# Design review: a minibinder for a Dialister helix-turn-helix protein

The binder covers a broad, mixed surface on a helix-turn-helix conjugative transposon-like domain-containing protein from Dialister. At the outset, this 63-residue, three-helix design lies across the target's central helices, a long acidic loop and a C-terminal hydrophobic patch edged with basic residues. All structures and outcomes here are computed, and no affinity has been measured.

Target sequence: MKKGITYNEESFEEDRRLVRLWKEGDRDAAEELLRKYDPLICREAASAREEDREDLRQELRLAFLEISKAYDEKKKIYYAYFMKIRLHYAKVDYIDQDNRRRGKDTAWPEGFDPADEKEEAPDMKDLLLFVKDLPLGPVERTLLDSILAGDPNNVQMKKIHKKRSGYYSAKARLVDILRQHKEELREILK

Starting binder: MRRRILRRARRLARAFPEYSVRQIYRLLRRYFRRRGVPEEEIRRNALGFLEIMDILGERPEDF

Predicted starting complex, target first:
Amino acid sequence: MKKGITYNEESFEEDRRLVRLWKEGDRDAAEELLRKYDPLICREAASAREEDREDLRQELRLAFLEISKAYDEKKKIYYAYFMKIRLHYAKVDYIDQDNRRRGKDTAWPEGFDPADEKEEAPDMKDLLLFVKDLPLGPVERTLLDSILAGDPNNVQMKKIHKKRSGYYSAKARLVDILRQHKEELREILK
Amino acid sequence: MRRRILRRARRLARAFPEYSVRQIYRLLRRYFRRRGVPEEEIRRNALGFLEIMDILGERPEDF
């Protein structure tokens, strides 16, 4: 029995080639991808209840080829990790449908790529310091603060004391100012 | 907590390049809620960043 997917650059380049061919309709490439990743499909299905495992395995096999068409090699993710994440959420969707019928939640195993855990994330402090100096009027500043707090649109409108028309006008002005500083904001968000 | 949440958002955006920023946020929320993080904490730490990226026409995975 195969032990799983080999994680090296040759294997990753093979995946990219096969996915390109599959997107062009090459069914032999699709079958090779499915054969190569069947252990991953089986591993995800194994977390389901014994009575559901075969059905889930078939569901994941059906989804696999359509999921493969969504792969974008320009997005700084290897196909193996892309597919692991996508099959995981396909399983979640299957289990959530079953849990809704049964009223249960299933514990979610941690299965992340160590490389993802090492990725840098933007610091809110730097963003807040930068936007503090933007040339915003009081309305636009209150609106930006509400957006950064994660407020929904109706809360944003309430905080700036505007109805729908005034809200969209204020938002358009804010958007224009933010876009004028796009490159600086982009660097801070890195 | 913010760094963990935003790192996850990048990874999800890379895995779901066809999803909008709001769809990515829903996946992110589902992930952290199952780990016991209150929804308001997820929203405060991630949604503002994601909305700014969306305004700029940027994707979380490009960062």

Each mutant is compared with the parent sequence, the best design up to that point. Mutations always refer to the binder.

## Contacts with the central helices and nearby loops

With F16A, in the loop after helix 1, and L27F, in helix 2, the modelled interface deteriorates. Binder F16 and L27 both rest against target Y89, and F16 also meets target R86. The mutant cannot be placed reliably. Removing one ring and adding another may spoil the fit around that tyrosine, though either change could be responsible. The parent sequence stays.

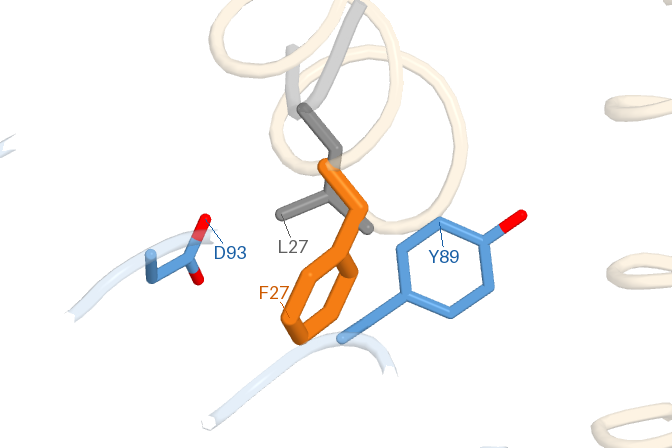
L27F near target Y89 and D93, with the old side chain in gray, the new one in orange and target residues in blue. The close-ups each come from a single predicted structure, whose polar contacts are dashed; the description keeps to bonds found in a majority of the models.

R43E, in helix 3, is predicted to weaken binding and is not kept. The arginine lies against target G150 and hydrogen-bonds to its backbone, whereas the mutant has no dependable pose. Glutamate is shorter and cannot donate a hydrogen bond to a carbonyl, which may explain the loss.

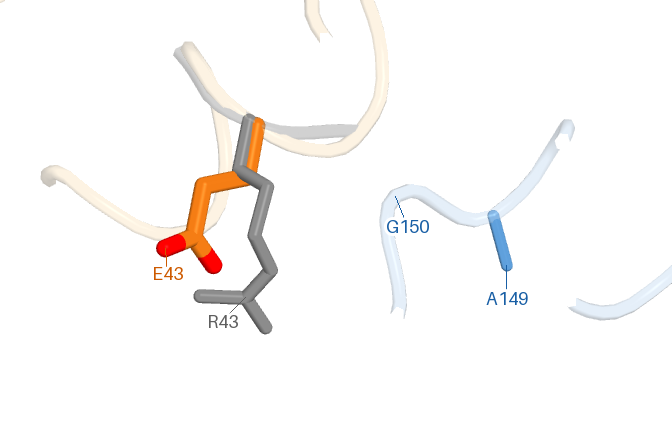
R43E beside target A149 and G150.

Pairing L12F in helix 1 with Y31F in helix 2 makes the modelled interaction weaker. Binder L12 contacts target Y89, while binder Y31 sits on target W108 and hydrogen-bonds to E110. The mutations add bulk at one site and remove a hydroxyl at the other. Their effects cannot be separated, and the binder's placement becomes uncertain. Both are dropped.

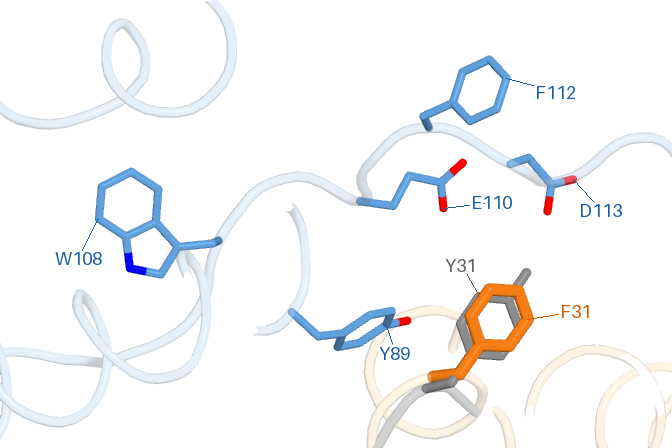
Y31F among target Y89, W108, E110, F112 and D113.

R8Y in helix 1, together with Y31R, leaves predicted binding essentially unchanged. Binder R8 only grazes target Y89, but the new tyrosine contacts target F112 and P114 and hydrogen-bonds to the P114 backbone. Arginine at 31 gives up target W108 and E110 for a faint contact with P114. Gains and losses may cancel, and the parent sequence is retained.

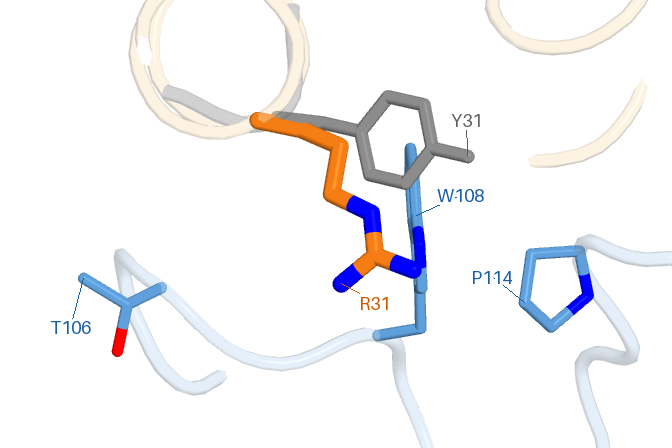
Y31R with target T106, W108 and P114.

## Helix 3 on the C-terminal patch

Predicted binding is weaker with I55E in helix 3. The isoleucine nestles against target V175 and L178, and its backbone hydrogen-bonds to target R179. No trustworthy pose emerges for the glutamate. Placing a charge against these nonpolar side chains is probably costly, even with basic residues nearby, and the mutation is discarded.

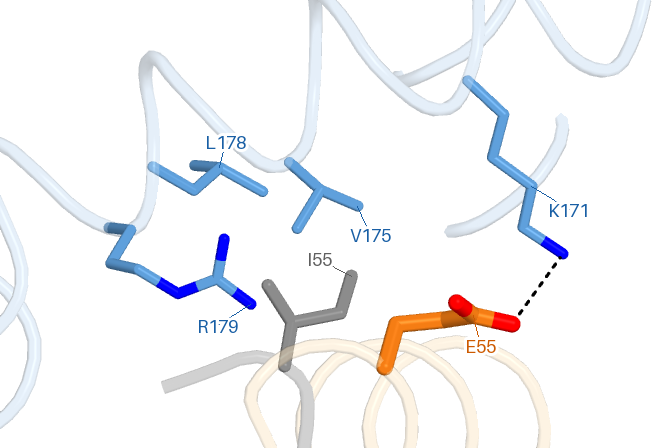
I55E facing target K171, V175, L178 and R179.

M53R, in the same helix, is predicted to strengthen binding greatly and gives the new parent sequence. The local contacts do not explain this: methionine rests on target L189, which arginine hardly reaches. However, the pose shifts. Binder L12, R14 and A15 lose contact with target Y89, I77 and I85, respectively. Binder R4 gains a salt bridge to target E117, and binder R7 a hydrogen bond to the target's E119 backbone. The benefit may come from reseating helix 1 along the acidic loop.

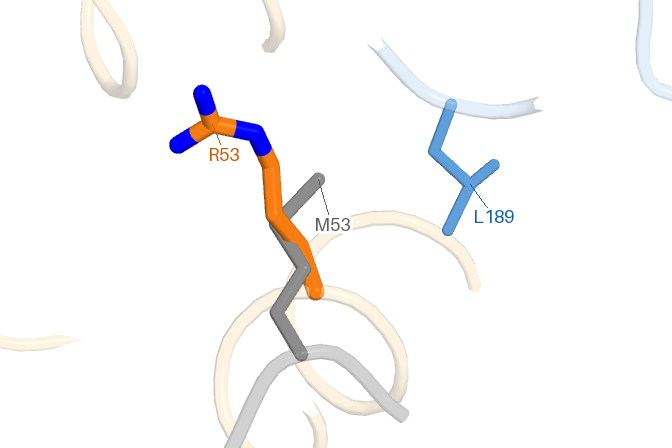
M53R next to target L189.

## Helix 1 along the acidic loop

The modelled interface deteriorates sharply when R7H in helix 1 is combined with R43L. Binder R7 runs along target E117, E119 and A121, with a salt bridge to E117 and a hydrogen bond to the E119 backbone. Binder R43 still holds the target's G150 backbone. Histidine is shorter and mostly neutral, and leucine offers no side-chain hydrogen bond, so two polar anchors are plausibly lost. The mutant has no reliable placement and is set aside.

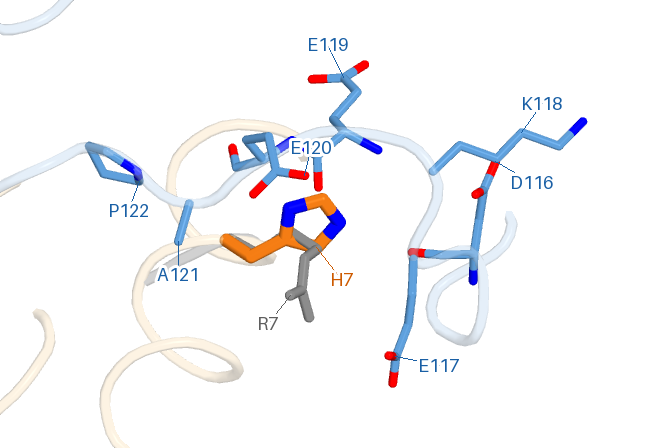
R7H along the target loop from D116 to P122.

R4Q, L6Y and R7K in helix 1, plus F16R, make predicted binding much weaker. Glutamine at 4 reduces the salt bridge with target E117 to a hydrogen bond. Lysine at 7 also loses its E117 salt bridge, although it bonds to the target backbone. Tyrosine at 6 keeps leucine's contacts with target P122 and M124, adding A121 and a hydrogen bond to the L189 backbone. At 16, phenylalanine now touches target P109 and F112, but arginine keeps only P109. The pose shifts, and binder L56 leaves target L178. Lost charge pairing and nonpolar packing may outweigh the new hydrogen bonds. None of these mutations is kept.

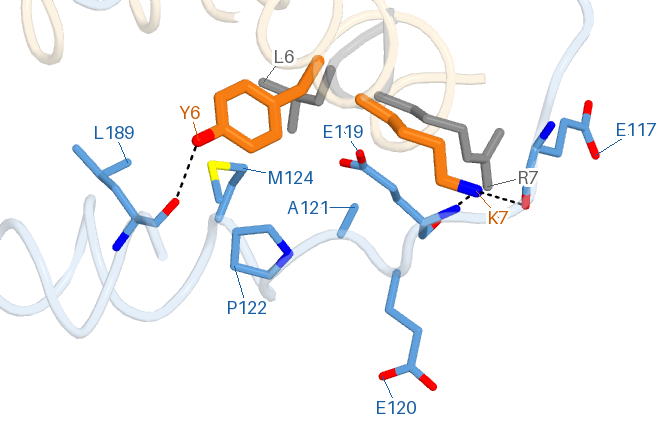
R7K and L6Y with target E117, E119 to P122, M124 and L189.

## The loop after helix 1 and its neighbours

The modelled interaction gets stronger with R3E in helix 1, E18Y in the following loop, R29K in helix 2 and F49Y in helix 3. Binder E18 has no lasting contact, whereas tyrosine reaches target A48 and R49. Tyrosine at 49 preserves the ring's packing on target P122, M124 and L189, and adds a hydrogen bond to the L189 backbone. Position 3 largely withdraws from target A121, and position 29 has no persistent partner in either form. As the pose shifts, binder F16 settles on target A107 and W108. The tyrosines are plausible contributors, though neither is tested alone. All four mutations enter the parent sequence.

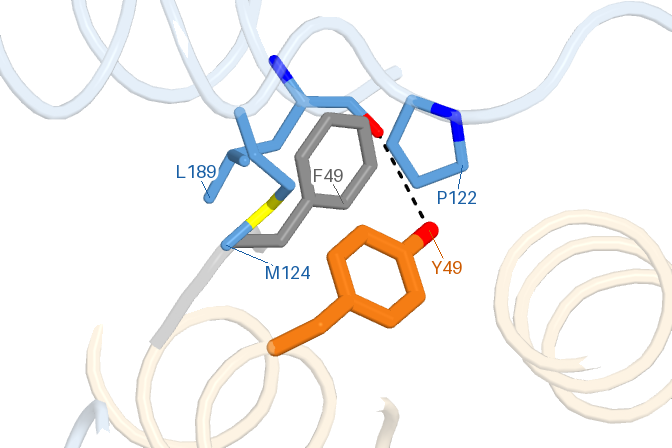
F49Y against target P122, M124 and L189.

S20Y, in the loop before helix 2, is predicted to weaken binding severely. The serine hydrogen-bonds to target D96, and with tyrosine the model finds no convincing arrangement. A large ring probably cannot fit where the small side chain approaches the target helix so closely. Serine stays.

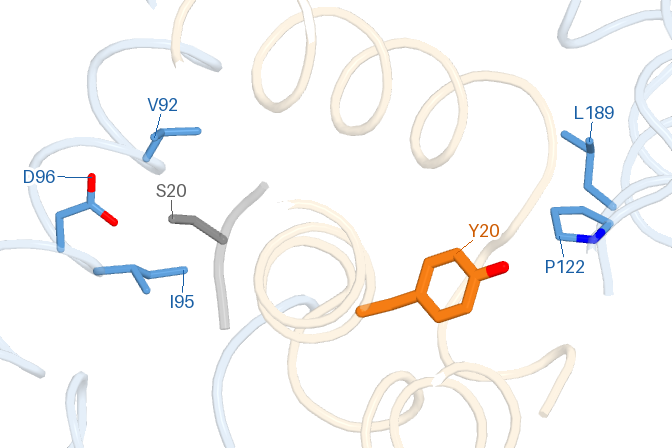
S20Y with target V92, I95 and D96 among the residues drawn.

With A15E at the end of helix 1 and R22N in helix 2, the modelled interface improves, and both are carried forward. Position 15 trades target P109 and F112 for W108. Asparagine at 22 loses arginine's salt bridges to target D93 and D96, only brushing them and V92. Meanwhile, binder R8 gains target W108, D116 and a salt bridge to D113, while binder R11 loses some of its contacts. A better arrangement around the tryptophan may outweigh the lost charge pairs, but neither mutation can be credited alone.

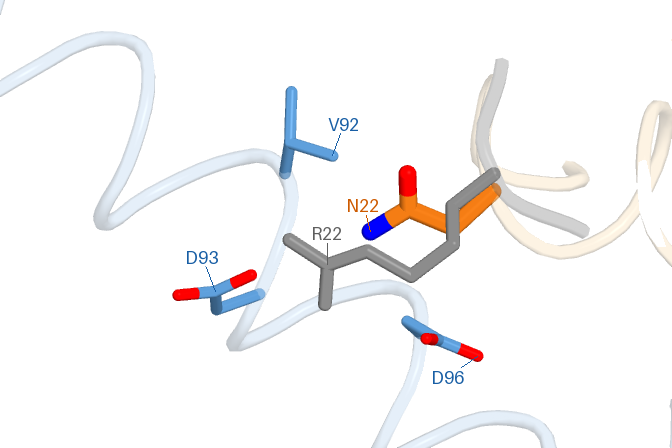
R22N opposite target V92, D93 and D96.

## Contacts around target W108, P122 and L189

R7N and F16L together make the modelled interaction far weaker. Position 7 keeps target A121 but exchanges E119 for E117, and is no longer positively charged. Leucine at 16 touches target P109 in place of A107 and W108. The pose moves, and binder R8 loses target W108 and its D116 salt bridge. Both the charge and the aromatic ring may help seat this region. The parent sequence is unchanged.

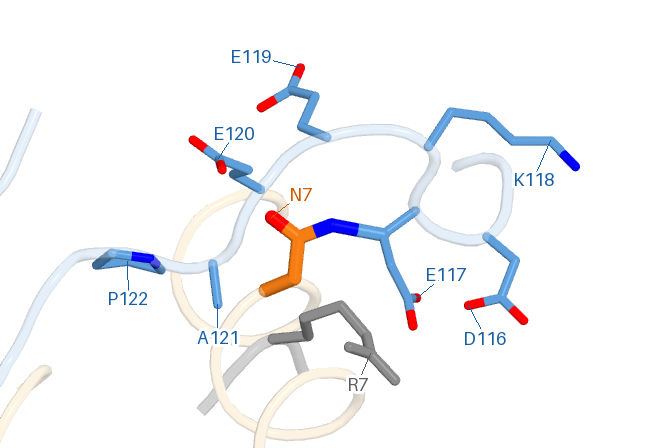
R7N beside target residues D116 to P122.

Combining R8Y with L56N in helix 3 is predicted to weaken binding. Binder R8 now packs against target W108 and forms salt bridges with D113 and D116. Tyrosine replaces these with hydrogen bonds to target E117 and the P114 backbone. Asparagine at 56 stays near target K182 and L185 but loses L178, and the pose shifts. R8Y appeared earlier in a neutral pair, when the arginine had little contact to lose. Here either the lost salt bridges or the polar residue on the hydrophobic patch could be responsible, and neither mutation is adopted.

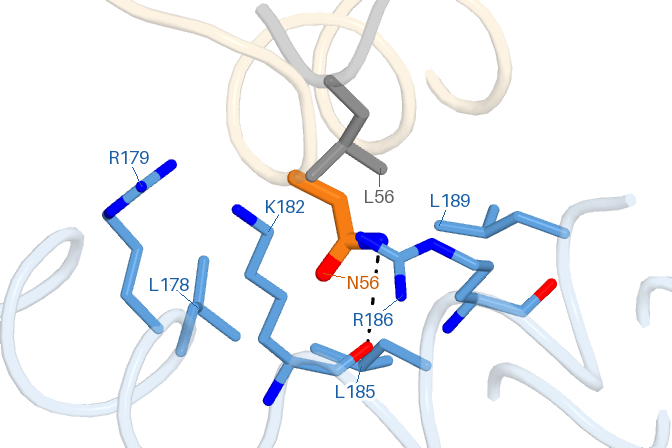
L56N among target L178, R179, K182, L185, R186 and L189.

Predicted binding is weaker with L6I in helix 1. Both side chains contact target P122 and M124, so the local partners do not explain the result. Elsewhere, binder L27 loses target T106, binder Y19 moves its hydrogen bond from the target's T106 backbone to that of K104, and binder R53 loses one to the target's L189 backbone. Isoleucine branches closer to the main chain and may subtly alter how the helix sits. Leucine is retained.

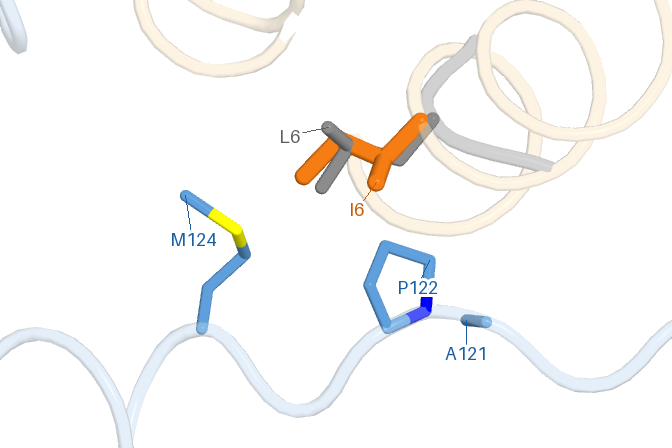
L6I against target A121, P122 and M124.

With Y18W, L27A, L56M and R59L, the last in the binder's tail, the modelled interface deteriorates markedly. Tryptophan at 18 only skims target R49, losing A48 and the main-chain hydrogen bond to N99. Alanine at 27 exchanges target T106 and A107 for W108. Methionine at 56 keeps target L178, K182 and L185, while leucine at 59 gains target H88 and R179, where arginine merely grazed A46. The pose shifts, and binder R8 and R11 both lose target W108. Disruption there may outweigh the added C-terminal contacts, though no single cause is isolated. The mutant is not kept.

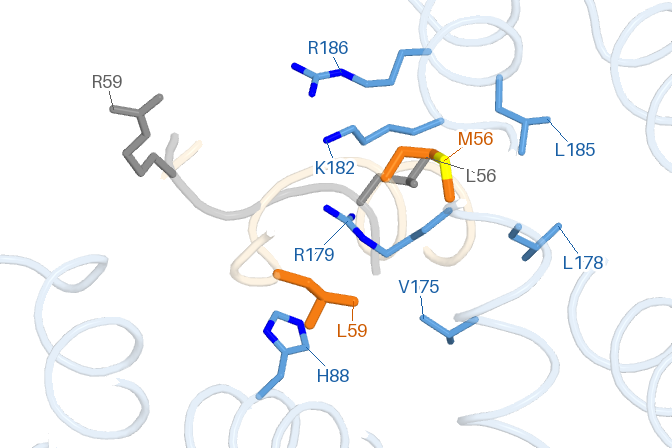
L56M and R59L with target H88, V175, L178, R179, K182, L185 and R186.

## What this surface asks of a binder

The best design carries R3E, A15E, E18Y, R22N, R29K, F49Y and M53R. Its predicted binding is much stronger than that of the starting design, and its interface is modelled with confidence.

Final binder: MRERILRRARRLAREFPYYSVNQIYRLLKRYFRRRGVPEEEIRRNALGYLEIRDILGERPEDF

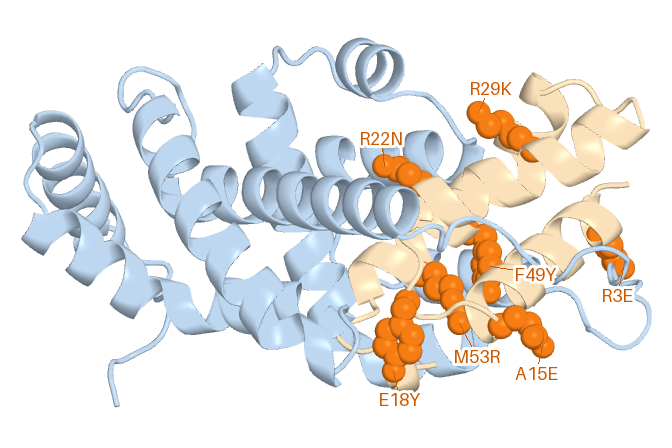
The final complex, with the target in pale blue, the binder in pale orange and side chains that differ from the start as orange spheres.

Along the target's long loop, the predictions favor arginines at binder positions 7, 8, 10 and 11, which supply packing, backbone hydrogen bonds and salt bridges to target D113 and D116. Target W108 is a shared platform for binder R8, R11, L12, E15 and F16, with L27 on neighbouring target T106 and A107. Every mutant replacing binder R7 or F16 is predicted to bind more weakly, although each also carries other changes.

On the C-terminal patch, the models favor nonpolar side chains at binder 55 and 56 against target V175, L178 and L185, and leucine at 6 against target P122 and M124. Arginine at 53 is the only gain traced to a single mutation. Arginine at 43 suits the target's G150 backbone, and a small serine suits position 20 beside target D96. Tyrosines at 18 and 49 fit well, with evidence only from a combined mutant.

The predictions argue most directly against glutamate at binder 43 or 55, a bulky ring at 20 and isoleucine at 6. Because the pose shifts readily, any new contact should be weighed against what the rest of the binder loses.